Engineer: The target is a bacterial C_GCAxxG_C_C family protein: MSTTEIQSERDEKIKDCLIKSRNCAQTSFAILQEQFGLDGDRVLKALTAFPGIALRCETCGAVTGGMMALGLVFGREELDDEQGFQTALVAARTFCQRFEQELGSTMCGDIQESKFGRKFDLVDPEQLAAWEAANPVDKCSAVVSTGVRIAAEIIAESRQG

The starting binder is a nanobody, numbered sequentially along its chain: QVQLQESGGGLVQAGGSLRLSCAASGSISGFLLVGWYRQAPGKEREFVAAINFLGKTGYADSVKGRFTISRDNAKNTVYLQMNSLKPEDTAVYYCAVGRGPFGPADYWGQGTQVTVSS

This is the structural model for those sequences.
């Protein structure tokens, strides 16, 4: 199966999961959890309120979900493990750099401005109605797909050498 | 699991008023948004009004200044006071409770008909 075929199948799963869960952070993590066999059901639960950091247009859920998957792969279990801390930081900064190169920002508000021409406070009733009219599933699934691909590439690179 | 029951619809002359109620079978205080949508024949369902968990309200431009949404958390009930009704307000009005940002509602009532005669 080619790289393009793998990405197409994953992208359809991402869209389906985003529709079902309505949560870009949990979708991002769940797809990576499945792909890499990550032991992370408690992490999935903890990510529940992470889209835009409680819908505040802050850090994108594709970033927080991806970084939790990277944390399960590269993170330390002992708080005094300095090498483990540095290893996880290198992976996380690499993810953010590549994500910014493709999408311009890790912040949900900036990405919304780029994709929709404005940002939305999704707990404001009028702004949520405008958001729903703007085809948010297609635009958000593309962002999640980008984040998932970048995280998957970082994990795969580490296993090659 | 939340059941919603609308009431208060009916026939009214233009310029008149109606008050819609939506009683929920369970707690709605934990939902980000509770509100009203409407659908006229041959048209798509449209947003009318909503109230969020902090009590902030919002309205469609077409009803702003004429409609008022409120809620009573102790009774698990949402109200829509509709004043200065116009024939264009004729529609089935639906109460709705949503769970997140990718759609307005997972729980809808059956709807109540509002008809405004000229």

How does it sit?

Analyst: In the binder's CDR3 loop, F102 nestles among target L18, R22, W131, V137 and C140, while D106 forms a salt bridge with target R22. CDR1 and CDR2 cover the target stretch from V123 to L128, and framework K64 pairs with target E126. Every structure and outcome here is predicted rather than measured.

Engineer: The first step is G58H+F102L. Besides changing that phenylalanine, it replaces a CDR2 glycine grazing target P125 and E126. Is the variant a weaker or stronger partner?

Analyst: Far weaker, by prediction. No reliable placement emerges. Leucine may fill the hydrophobic site less well than an aromatic ring, but the histidine could also be responsible.

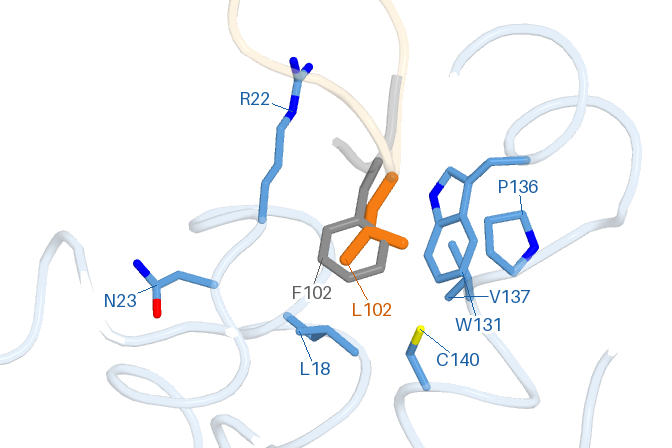
F102L is shown among target residues including L18, R22 and W131, with the old side chain gray, the new one orange and the target blue. The close-ups each come from a single predicted structure, whose polar contacts are dashed; the text goes by what most predictions agree on, which may be fewer bonds.

Engineer: Give me a call on L32S+F53L+Y59V. L32 in CDR1 and F53 in CDR2 rest against target V123, and Y59's backbone hydrogen-bonds to target E126. Keep, cut, or indifferent?

Analyst: Cut; predicted binding worsens sharply. The binder's position becomes uncertain, so reduced hydrophobic cover over target V123 is only a possible cause.

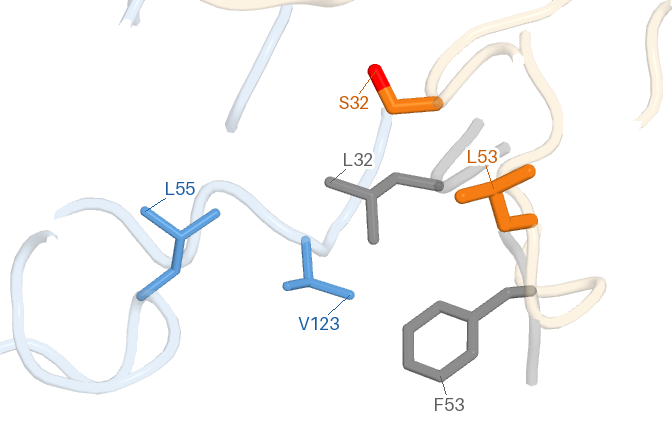
L32S and F53L are shown with target L55 and V123.

Engineer: L32D+L33D+Y59D revisits two of those positions and adds CDR1's L33, which lies against target P125 and L128. Does it disrupt association?

Analyst: Yes, modelled association is severely disrupted. D32 has no lasting contact, D33 only brushes target L128, and D59 sits near the similarly negative target E126. Binder K56 also loses its salt bridge to target D124. Lost packing and charge repulsion probably combine.

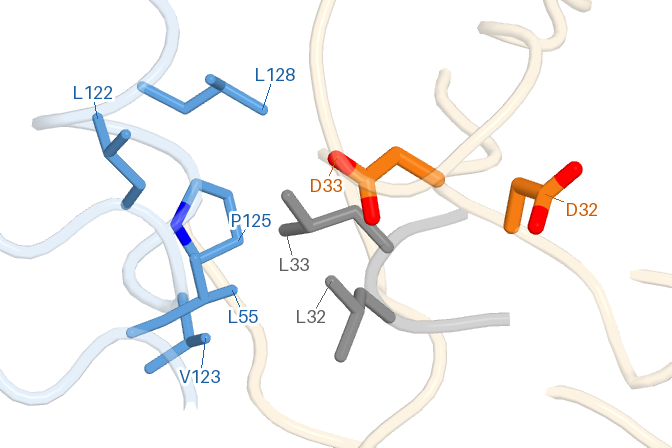
L33D and L32D are shown near target V123, P125 and L128.

Engineer: L32V+Y59R+P104N changes the same partners of target V123 and E126, plus a CDR3 proline with no stable contact. Does it favour binding or disfavour it?

Analyst: It strongly disfavours predicted binding. Arginine might seem suited to target E126, but there is no trustworthy arrangement to explain the result. The starting design remains the current lead.

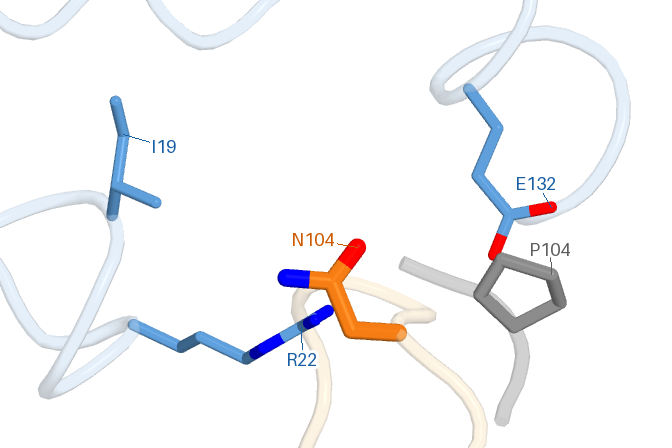
P104N is overlaid on the earlier design's pose, near target I19, R22 and E132.

Engineer: L32F alone enlarges the leucine beside target V123. Weaker or stronger partner?

Analyst: Stronger, the prediction suggests, and it becomes the current lead. F32 lies against target L55 and L128, so the larger ring probably reaches more hydrophobic surface. Binder K56 trades its salt bridge for packing against target P125, which binder A50 leaves.

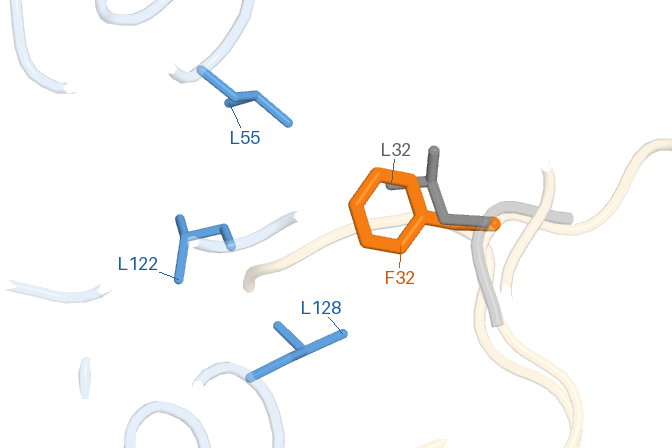
L32F is shown with target L55, L122 and L128, the old binder overlaid on the new pose.

Engineer: In CDR3, G100 skims target R22 and E132, and G103's backbone hydrogen-bonds to that arginine. Your call on G100H+G103S?

Analyst: Cut; computed binding is much worse. Both new residues press against target R22, but binder R99 loses its hydrogen bond to target K20, and binder P101 leaves target L122. The added side chains may unsettle the loop.

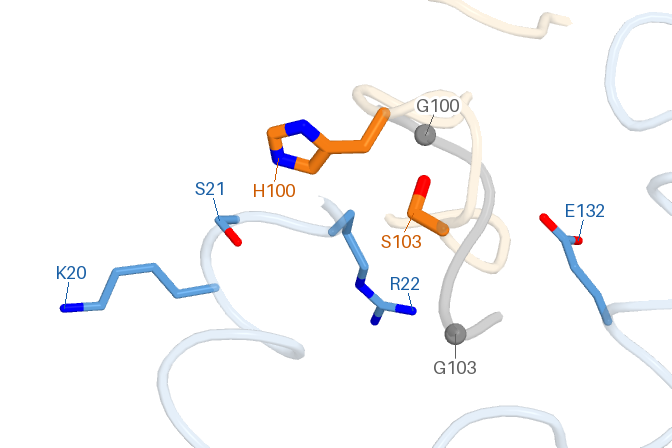
G103S and G100H are shown near target K20, R22 and E132, the old binder overlaid on the new pose.

Engineer: R99 in CDR3 bonds to target K20's backbone but sits near the positive target R22. Does R99K disrupt association?

Analyst: No, predicted association is essentially unaffected, and the current lead stays. K99 hardly meets target R22, and binder G103 loses its bond there. Reduced repulsion may offset the lost hydrogen bonds.

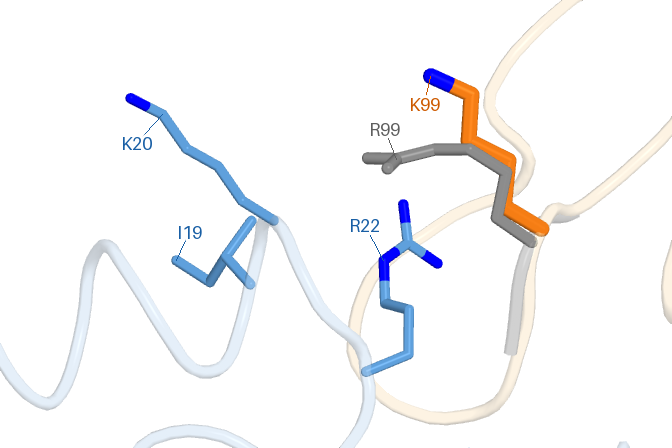
R99K is shown with target I19, K20 and R22.

Engineer: Next is F32N+P101I+P104T. F32 contacts target L55 and L128. P101 rests on target L122 and bonds through its backbone to target W131, while P104's backbone now bonds to target R22. Is binding favoured?

Analyst: Disfavoured, by prediction. N32 bonds to target L122's backbone, I101 contacts target R22 and L122, and T104 makes only glancing contact. Losing the ring's packing and several backbone bonds probably outweighs those gains.

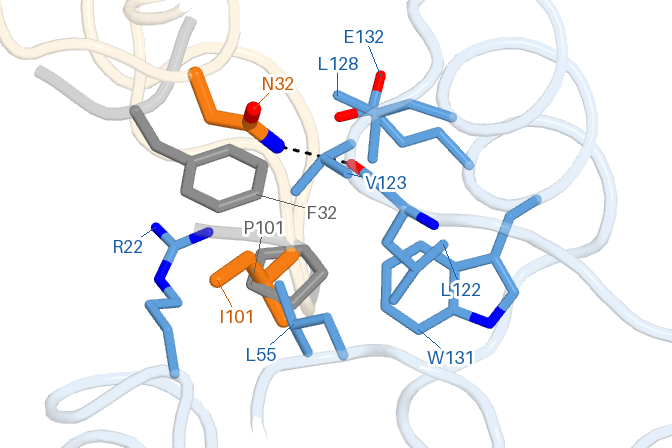
P101I and F32N are shown with target residues including R22, L55, L122 and W131.

Engineer: F32Y+G100L+G103F adds a hydroxyl to the ring on target L55 and L128, and enlarges both glycines near target R22. Weaker or stronger?

Analyst: Weaker, as modelled. Y32 keeps its packing and bonds to the backbones of target L122 and V123. L100 and F103 meet target R22, with F103 also reaching target V137. However, binder P101 loses its hold on target L122 and W131, which may cost more than the new contacts repay.

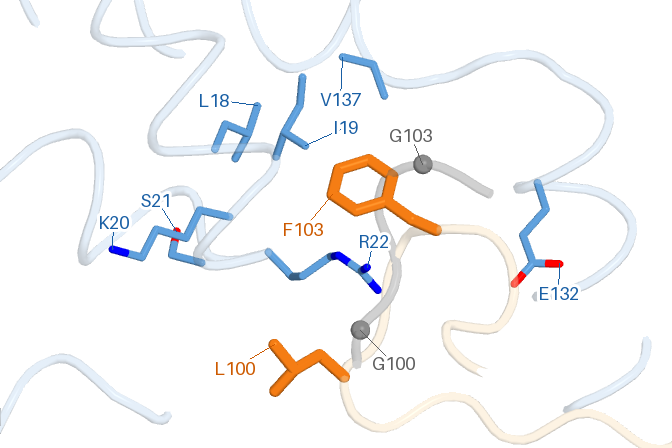
G103F and G100L are shown near target R22, E132 and V137.

Engineer: G58M+G103S+D106L replaces the glycine grazing target P125 and E126, the glycine bonded to target R22, and that arginine's salt-bridge partner. Keep or cut?

Analyst: Cut; expected binding falls steeply. The binder shifts, with M58 against target P125, E126 and A129, S103 bonded to target E132, and L106 left without a steady partner. Binder F32 and L33 both leave target L128. That loss and the missing D106 bridge are plausible causes, though neither is isolated.

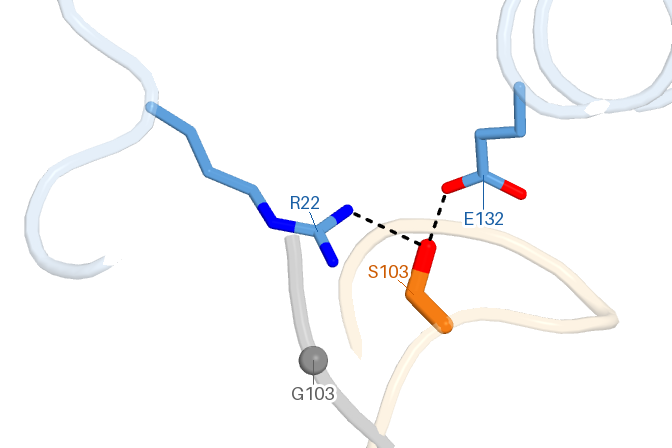
G103S is shown with target R22 and E132, the old binder overlaid on the new pose.

Engineer: F32L+P101T+F102R alters the ring on target L55 and L128, the proline on target L122, and the ring among target L18, R22, W131 and C140. Does it disrupt association?

Analyst: Yes, predicted association suffers, and the binder moves. L32 returns to target V123, T101 merely brushes target E132, and R102 lies against the like-charged target R22. A positive charge seems a poor substitute for the ring in that largely hydrophobic site.

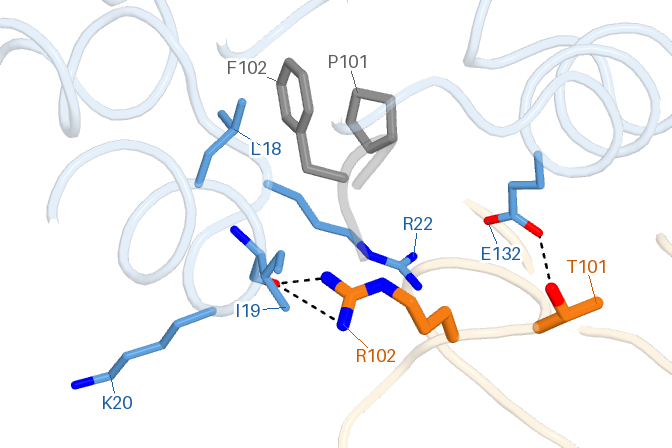
F102R and P101T are shown near target L18, R22 and E132, the old binder overlaid on the new pose.

Engineer: T57F+F102Y changes that same CDR3 ring and a CDR2 threonine scarcely touching target P125. Does it favour binding or disfavour it?

Analyst: It favours predicted binding, and both replacements join the current lead. Y102 retains the contacts with target L18, R22, W131 and C140, while F57 remains marginal. Tyrosine appears to suit the site, but the contacts don't explain the gain or show which replacement supplies it.

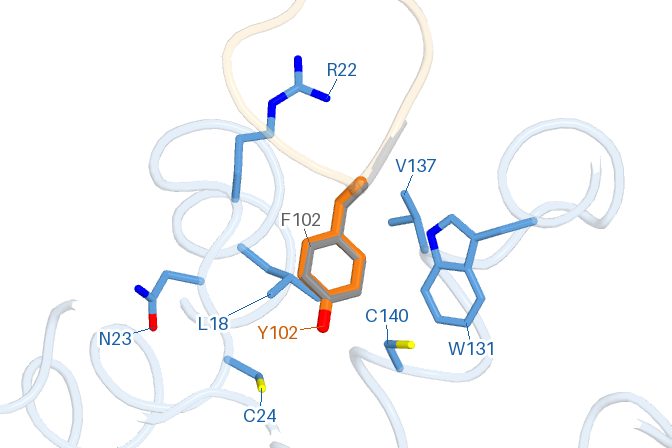
F102Y is shown among target residues including L18, R22, W131 and C140.

Engineer: P101G alone removes the proline resting on target L122 and bonded to target W131. Weaker or stronger?

Analyst: Weaker, by computation. G101's backbone bonds to target W131 and E132, but the L122 contact disappears, as does binder Y102's bond to target R22. Proline probably provides both hydrophobic packing and loop rigidity, which glycine lacks.

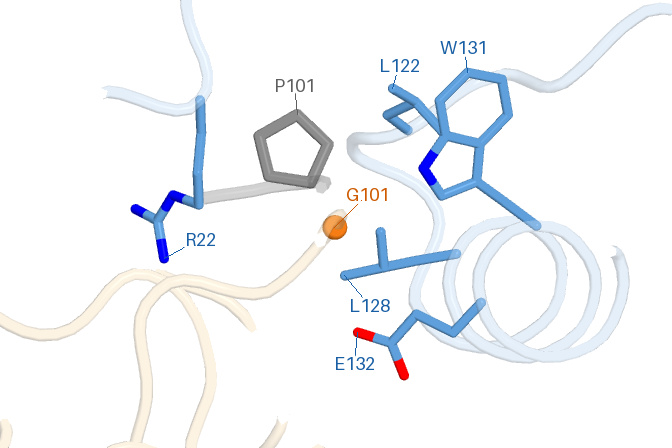
P101G is shown near target L122, W131 and E132.

Engineer: Your call on L33E+R99K+G103K? L33 lies against target P125 and L128. In the current lead, R99 only grazes target K20 and R22, and G103 skims target R22, E132 and V137.

Analyst: Keep; predicted binding improves, and all three carry forward. E33 and K99 make little contact, but K103 lies along target R22 and bonds through its backbone to target E132. Binder Y102's backbone bond also moves to E132, while binder P101 now packs against target W131 and bonds to target R22. CDR3 may be better seated, though no single replacement can take credit.

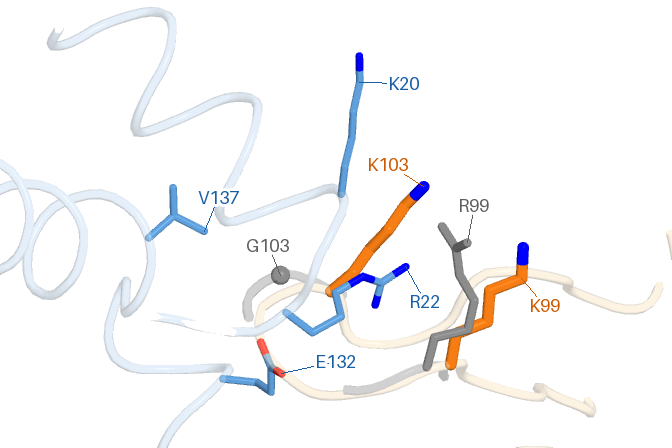
G103K and R99K are shown with target K20, R22, E132 and V137.

Engineer: Y59D alone replaces the CDR2 tyrosine whose backbone bonds to target E126. Does it disrupt association?

Analyst: Yes, modelled association is disrupted, so the tyrosine stays. D59 puts a negative charge beside target E126, making repulsion a likely cause. Binder K56 also loses its packing against target P125, and binder P101 its bond to target R22.

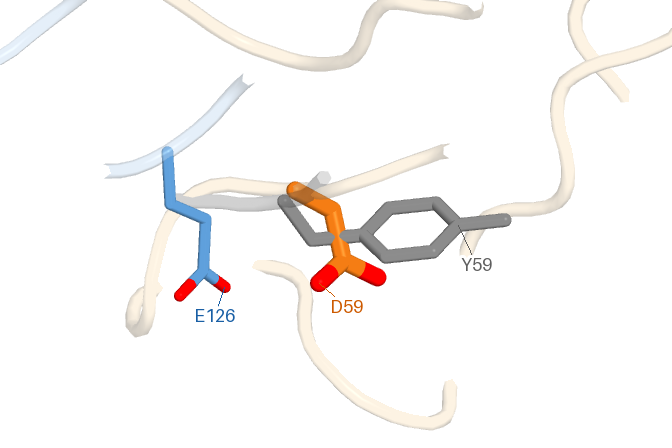
Y59D is shown beside target E126.

Engineer: Which design is best overall?

Analyst: The one carrying L32F+L33E+T57F+R99K+F102Y+G103K, which has a confidently modelled interface and far better predicted binding than the start: QVQLQESGGGLVQAGGSLRLSCAASGSISGFFEVGWYRQAPGKEREFVAAINFLGKFGYADSVKGRFTISRDNAKNTVYLQMNSLKPEDTAVYYCAVGKGPYKPADYWGQGTQVTVSS

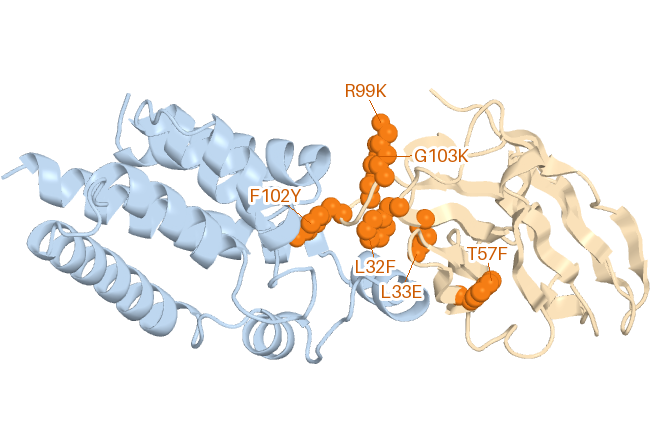
The final complex is shown with the target pale blue, the binder pale orange and the side chains that differ from the start as orange spheres.

Engineer: What does this target want from a binder?

Analyst: The predictions favour two aromatic anchors: phenylalanine at binder position 32 against target L128, and a ring at 102 among target L18, W131 and C140. They favour proline at 101 against target L122. The best design also retains binder F53 on target V123, Y59's backbone bond and K64's salt bridge to target E126, and D106's salt bridge to target R22. Binder position 103 can accommodate lysine and 33 glutamate, at least together with K99.

The clearest things to avoid are aspartate at binder position 59 and glycine at 101. Small polar residues at 32, bulk at 100 and non-aromatic residues at 102 also accompany weaker predicted binding, though only in combinations. Extra contacts appear to be poor compensation when the hydrophobic anchors or the proline lose their places.